Designing a minibinder against a terminase-like family protein

The site on this terminase-like family protein from Alphaproteobacteria posed a mixed chemical problem. Its mostly helical surface placed tryptophans, leucines and a phenylalanine beside lysines and arginines, so a binder had to cover greasy side chains while accommodating nearby positive charge. All structures and binding effects here were computed rather than measured, and may be mistaken.

Target sequence: MNAVSIALRKTWKKKWLTLLPPDLVVHLTHEWPFWARPDQLAPQHEDWFTWLVLGGRGAGKTRTGAEWVRGLAETGAASRIALVGETYQDVREVMIDGESGLMAIPRAKWRPSYEASRRRLVWPNGATAQCFSAEDPEGLRGYQFDAAWSDELCKWRYADTAWSNLQLGLRLGDRPRQVVTTTPRPTVLIKRLMGCQGHESDPRVHLGEQGEPRRDVPQ

Starting binder, 67 residues: MKSIAEIVSSEQLQNMFDALLQLLKSERAKGPPDEDLQAFAEDVMRRFKDHPDFARLAARIRRLFRQ

Predicted structure:
Amino acid sequence: MNAVSIALRKTWKKKWLTLLPPDLVVHLTHEWPFWARPDQLAPQHEDWFTWLVLGGRGAGKTRTGAEWVRGLAETGAASRIALVGETYQDVREVMIDGESGLMAIPRAKWRPSYEASRRRLVWPNGATAQCFSAEDPEGLRGYQFDAAWSDELCKWRYADTAWSNLQLGLRLGDRPRQVVTTTPRPTVLIKRLMGCQGHESDPRVHLGEQGEPRRDVPQ
Amino acid sequence: MKSIAEIVSSEQLQNMFDALLQLLKSERAKGPPDEDLQAFAEDVMRRFKDHPDFARLAARIRRLFRQ
Repeated sequence: MNAVSIALRKTWKKKWLTLLPPDLVVHLTHEWPFWARPDQLAPQHEDWFTWLVLGGRGAGKTRTGAEWVRGLAETGAASRIALVGETYQDVREVMIDGESGLMAIPRAKWRPSYEASRRRLVWPNGATAQCFSAEDPEGLRGYQFDAAWSDELCKWRYADTAWSNLQLGLRLGDRPRQVVTTTPRPTVLIKRLMGCQGHESDPRVHLGEQGEPRRDVPQ
Repeated sequence: MKSIAEIVSSEQLQNMFDALLQLLKSERAKGPPDEDLQAFAEDVMRRFKDHPDFARLAARIRRLFRQ
């Protein structure tokens, strides 16, 4: 598909949305299943622990992670959530307050409140998300979570320590799970996550975004 | 996670597909290839494939391109 066809499809989508009743567009604004690409929705099968979302700038990975956390919190499927970013500032400015962040994406009645002194979000139903920085990996000690969202894992300064501490806490409930959203870089940790998929003794990783094309290379 | 059937009613989906058909007819008259218009329509419609009314409403859209 050439650049002209791509531009026409964007124009057609905008025109289509303008033809809808305005109250329908407002109704759908916060319904992620309507807007999401299939690769931005969590895997439907039951055999994963880590959802690894790889994408470059502008690929929608932040929105993907935030909408997953939002869905868990609002439905009560998770109640003690970890938010881990490269720095506390990135957690606050990108994962929480950014245009794709947890404060921006829900309807007003479901918007969590941010408790700055505790560095946590609290949803109307009592679910919480606690903020952590990979620059302070020891801050993760002593917590238990039923879900986690780790952003920009490939940029974490103390990645192995922060990741290990997070894994030790990810054991609350029957089915703790996590999403990782990151620009891919050739780090030891990311290679381990990608190479461990399907092993009996390894964490179950589902690779999202830019799926792995079949490779016709000699083995 | 909510299904599309939980998010949109039959009436709402009807409105969405009626608007899509209106758009496709208008844009087709301007001369873009049917192939491009059909690919766009299928991309929009597949979001709703699990809705109970999908097959009926999608058939109306697909009929535009059978000639």

Initially, the binder's N-terminal loop lay along target H27, E31 and P33. Helix 1 covered target W12, W16 and neighboring leucines, while helix 2 reached target R9, W12, K13 and F34. Each trial made two edits to the best binder so far, called the parent, so neither edit was tested alone.

1. E35A/F54H was predicted to worsen binding, and the parent stayed. Neither binder position, 35 in helix 2 or 54 in helix 3, had a steady target contact before or after. The pose nevertheless shifted, and binder M16 lost its hold on target W16. Direct contacts at the edited positions did not explain the result.

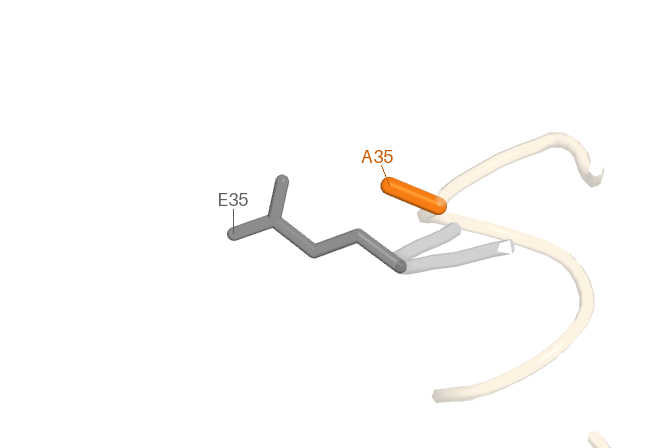
E35A with the old binder overlaid on the new pose, old side chain gray and new orange; target residues, blue elsewhere, were too distant to draw. Dashes in these pictures mark polar contacts in a single prediction; only those that persist from model to model count as bonds in the text.

2. The short version for M16V/L37M: likely little change in binding, so the parent stayed. In helix 1, M16 had reached target W16, L20, L24, L28 and F34. The shorter valine kept W16 and L20, including the backbone hydrogen bond to W16. In helix 2, methionine at 37 met target W12 as leucine had. A new salt bridge from binder D36 to target R9 may have offset the reduced reach.

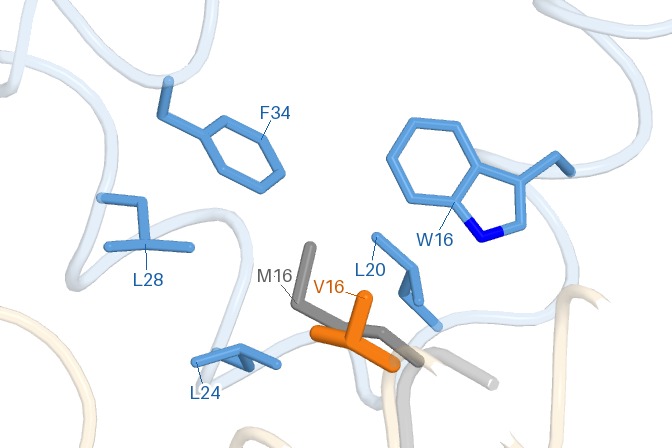
M16V beside target W16, L20, L24, L28 and F34.

3. For D36E/F40D, the predicted change in binding was a decrease. These helix 2 positions had rested against target W12, with F40 also covering R9 and K13. Both new acids formed salt bridges with target K10, and D40 with K13 too, but the binder shifted and lost N-terminal contacts. Exposed charge pairs were apparently poor compensation for an aromatic face, and the edits were dropped.

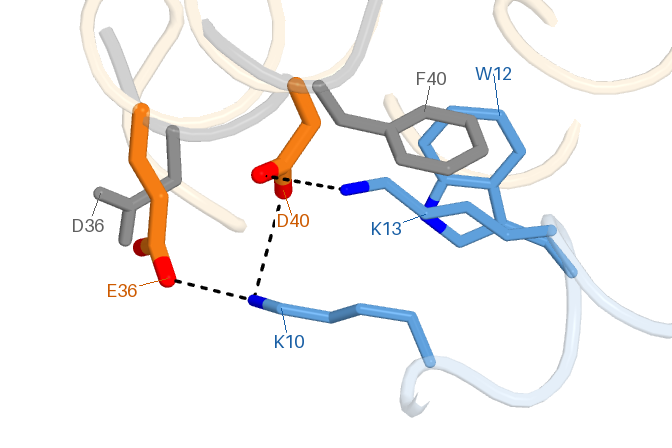
D36E/F40D near target K10, W12 and K13, with the old binder overlaid on the new pose.

4. As a result of M16A/A19R, modelled affinity decreased, and the parent was retained. Arginine at 19 in helix 1 kept the contact with target L19, hydrogen-bonded to its backbone and reached P21. Alanine at 16, however, only grazed target W16, L20 and L24. Losing methionine's hydrophobic coverage plausibly outweighed what arginine added.

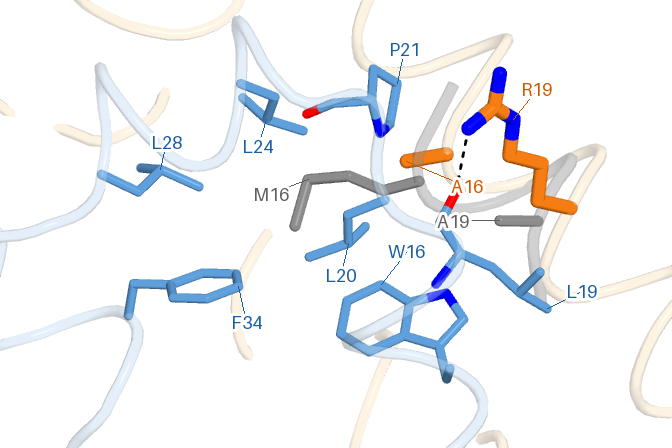
M16A/A19R among target W16, L19, L20, P21, L24, L28 and F34.

5. The I4R/L23I variant was predicted to lose much of its affinity and was discarded. Binder I4 in the loop had touched target P33, and L23 in helix 1 had nestled among target W12, K15 and W16. The variant could not be placed reliably, so its contacts were unknown. Charge at a nonpolar contact, or a beta-branched side chain in the helix, could have been responsible.

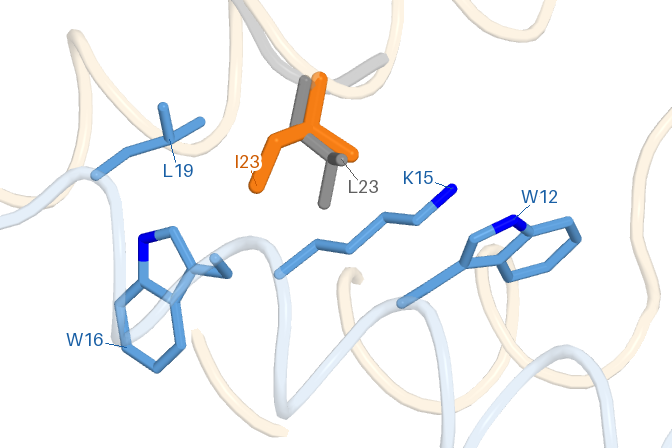
L23I overlaid on the parent's pose, with target W12, K15, W16 and L19.

6. The I7R/E27I variant was expected to bind far less tightly than the parent, which stayed. Binder I7 had lain against target E31 and P33, with a backbone hydrogen bond to H27. E27 in helix 1 had hydrogen-bonded to target W12 and paired with K15. No dependable pose emerged, but isoleucine's side chain could supply neither of those polar interactions.

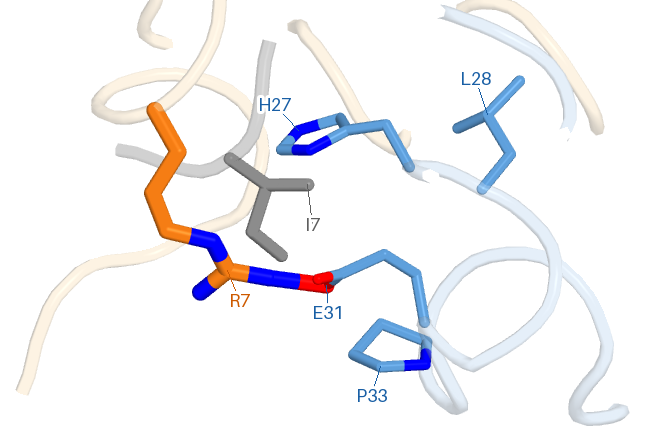
I7R with target H27, L28, E31 and P33.

7. With D36A/F40W, predicted binding roughly held, and the parent was kept. Tryptophan at 40 covered the same target residues as phenylalanine: R9, W12 and K13. Alanine at 36 only brushed W12, while binder D43 gained a salt bridge to target R9. Together with trial 3, this suggested that an aromatic ring suited position 40, where it could lie against the hydrocarbon stems of the basic residues.

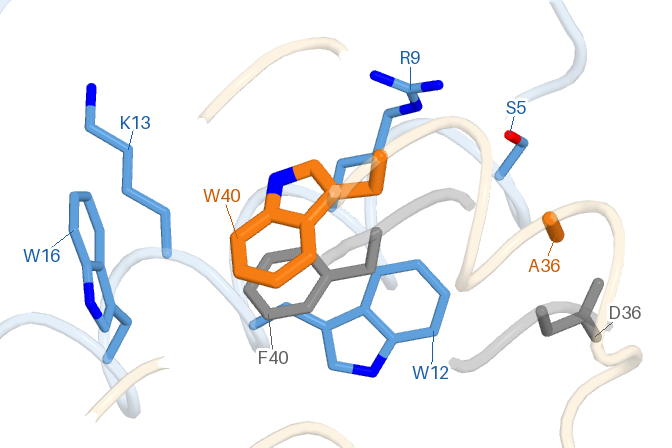
D36A/F40W beside target S5, R9, W12, K13 and W16.

8. The short version for M16S/E27K: likely much worse binding, so neither edit was kept. The variant had no trustworthy placement. Judging from the parent, serine would have withdrawn hydrophobic bulk from the patch around target W16, and lysine would have turned attraction to target K15 into repulsion.

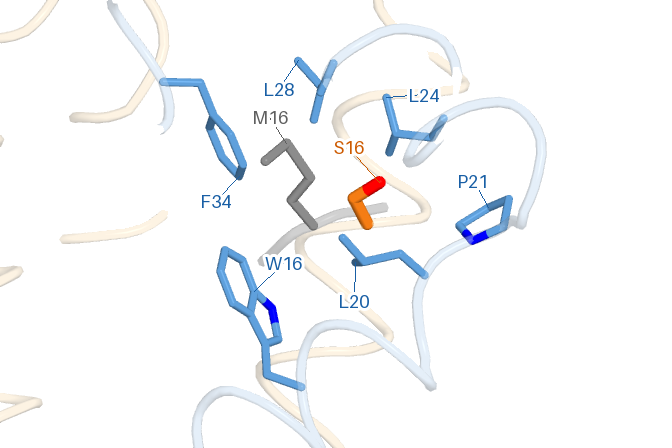
M16S overlaid on the parent's pose, with target W16, L20, P21, L24, L28 and F34.

9. For I7V/P33S, the predicted change in binding was a large increase, and this became the parent. Valine at 7 leaned on target H27, giving up isoleucine's contacts with E31 and P33 and its backbone hydrogen bond. In the shifted pose, binder K2 made a backbone hydrogen bond to H27, and binder I4 settled against target H27 and L28. Binder position 33, in the loop after helix 1, had no steady contact either way. The rearranged N-terminus may explain the gain, though replacing a rigid proline could also have helped.

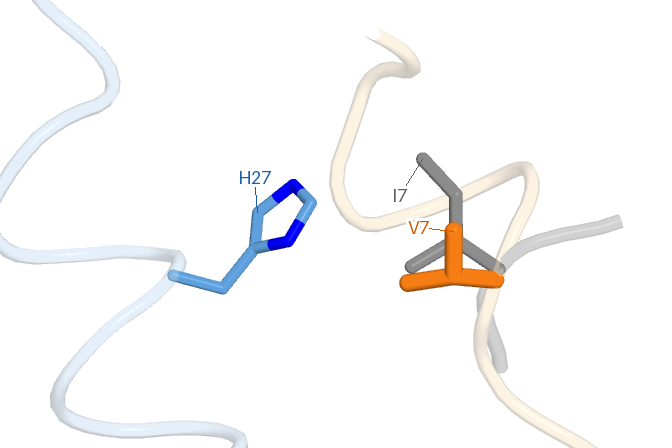
I7V beside target H27, with the old binder overlaid on the new pose.

10. As a result of M16L/F48I, computed affinity fell sharply, and the edits were dropped. Leucine kept methionine's contacts with target W16, L20 and L24 and added F34. In helix 2, however, F48 had pressed against target W16, whereas isoleucine found no steady partner. The pose moved and the new N-terminal arrangement was lost, either of which may have added to the cost.

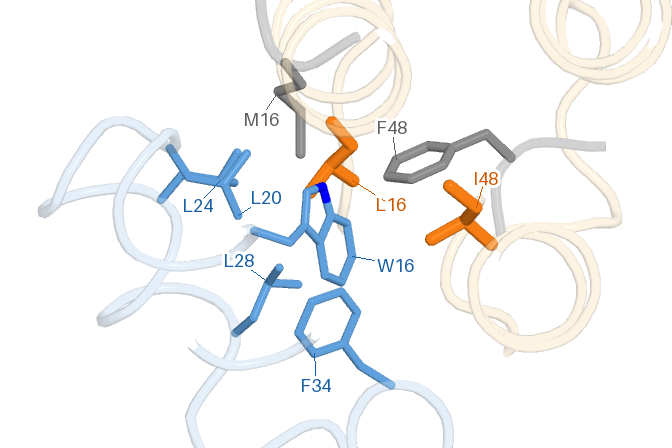
M16L/F48I among target W16, L20, L24, L28 and F34.

11. The S3N/L37I variant was predicted to lose affinity, leaving the parent in place. Binder S3 had skimmed target H27 and E31, while asparagine made no lasting contact. Isoleucine at 37 still met target W12. These local differences explained little, but the pose shifted, and binder K2 and I4 let go of target H27.

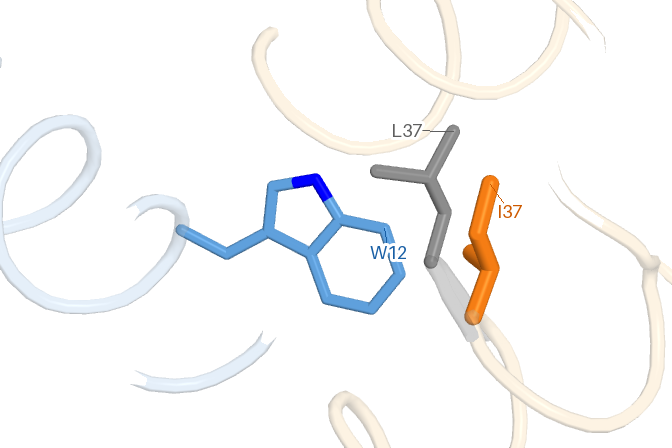
L37I beside target W12.

12. The L20Y/D43E variant was expected to bind far less tightly than the parent and was set aside. Binder L20 in helix 1 had sat against target W16, and D43 in helix 2 had paired with target K13. No reliable pose was found. Tyrosine may have crowded the tryptophan, or the longer acid may have misaligned the salt bridge.

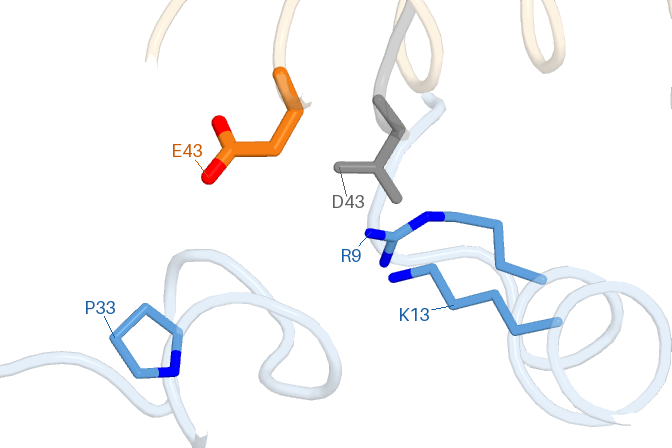
D43E with target R9, K13 and P33.

13. With E27D/L37E, predicted binding worsened greatly, and the parent stayed. Aspartate at 27 kept the charge but lost glutamate's hydrogen bond to target W12 and salt bridge to K15, plausibly because it was one methylene shorter. Glutamate at 37 still touched W12, but put charge where leucine had offered a nonpolar surface. The pose also shifted.

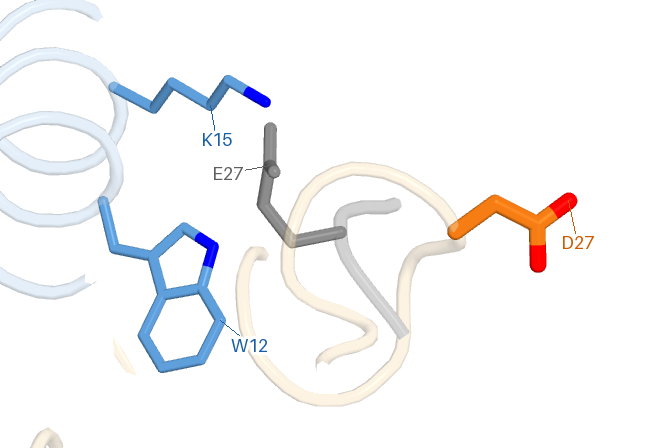
E27D beside target W12 and K15.

14. The short version for S3K/R47H: likely better binding, and both edits were carried forward. Lysine at 3 only brushed target H27 and E31, like serine, and histidine at 47 in helix 2 rested on target P33 and F34, like arginine. The contacts did not explain the gain. A mostly neutral ring might have suited that nonpolar patch, or lysine might have been attracted to E31.

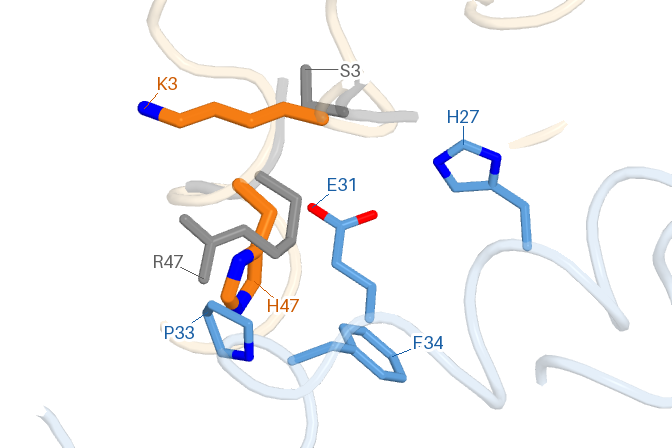
S3K/R47H with target H27, E31, P33 and F34.

15. For V7L/M16V, the predicted change in binding was a large decrease, and the parent was retained. Leucine at 7 still met target H27, while valine at 16 kept target W16 and L24 but lost L20. The backbone hydrogen bonds from binder K2 to target H27 and binder I4 to target E31 disappeared. Since M16V had been tolerated in trial 2, either V7L or the changed context probably mattered.

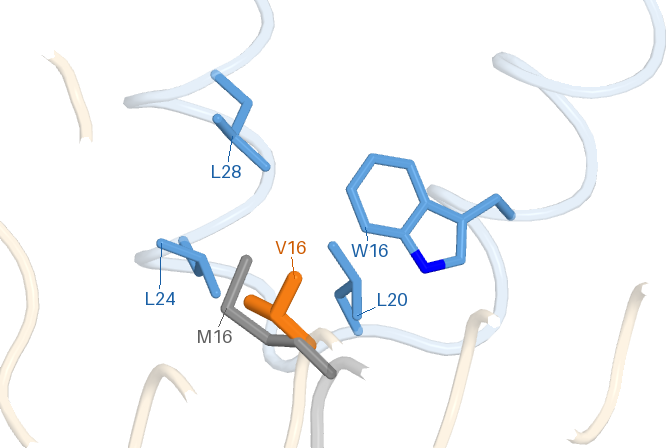
M16V among target W16, L20, L24 and L28.

16. As a result of M1L/L20I, modelled affinity dropped steeply, and the edits were rejected. Binder M1 had rested on target H27, whereas leucine only grazed target T75. Isoleucine at 20 still touched target W16. The same N-terminal hydrogen bonds were lost as in trial 15, suggesting that this arrangement was sensitive even to conservative edits.

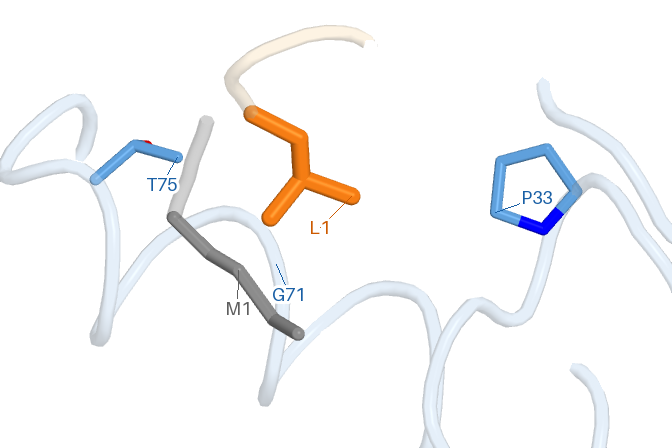
M1L near target P33, G71 and T75, with the old binder overlaid on the new pose.

The best design came from trial 14 and carried S3K/I7V/P33S/R47H. It was predicted to bind far better than the start, with a confidently modelled interface.

Final sequence: MKKIAEVVSSEQLQNMFDALLQLLKSERAKGPSDEDLQAFAEDVMRHFKDHPDFARLAARIRRLFRQ

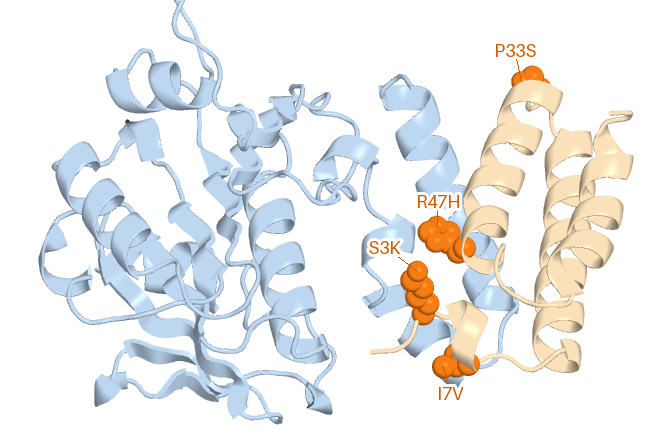
The final complex, target pale blue and binder pale orange, with side chains that differ from the start as orange spheres.

Overall, the predictions favored hydrophobic coverage of both target tryptophans. Binder M16, L20, L23, V44 and F48 surrounded W16, while P32, L37 and an aromatic at 40 covered W12. Acids complemented the bordering lysines, with binder E27 reaching target K15 and D43 meeting K13. The favored N-terminal loop held M1, I4 and V7 against target H27, supported by backbone hydrogen bonds, and binder H47 lay on target P33 and F34.

With the caveat that edits came in pairs, the predictions argued against very small residues at binder position 16, acids at 37 or 40, and replacing glutamate at 27. They also favored caution with similar-looking hydrophobic swaps, which often kept their local contact while the N-terminal loop lost its hydrogen bonds to the target.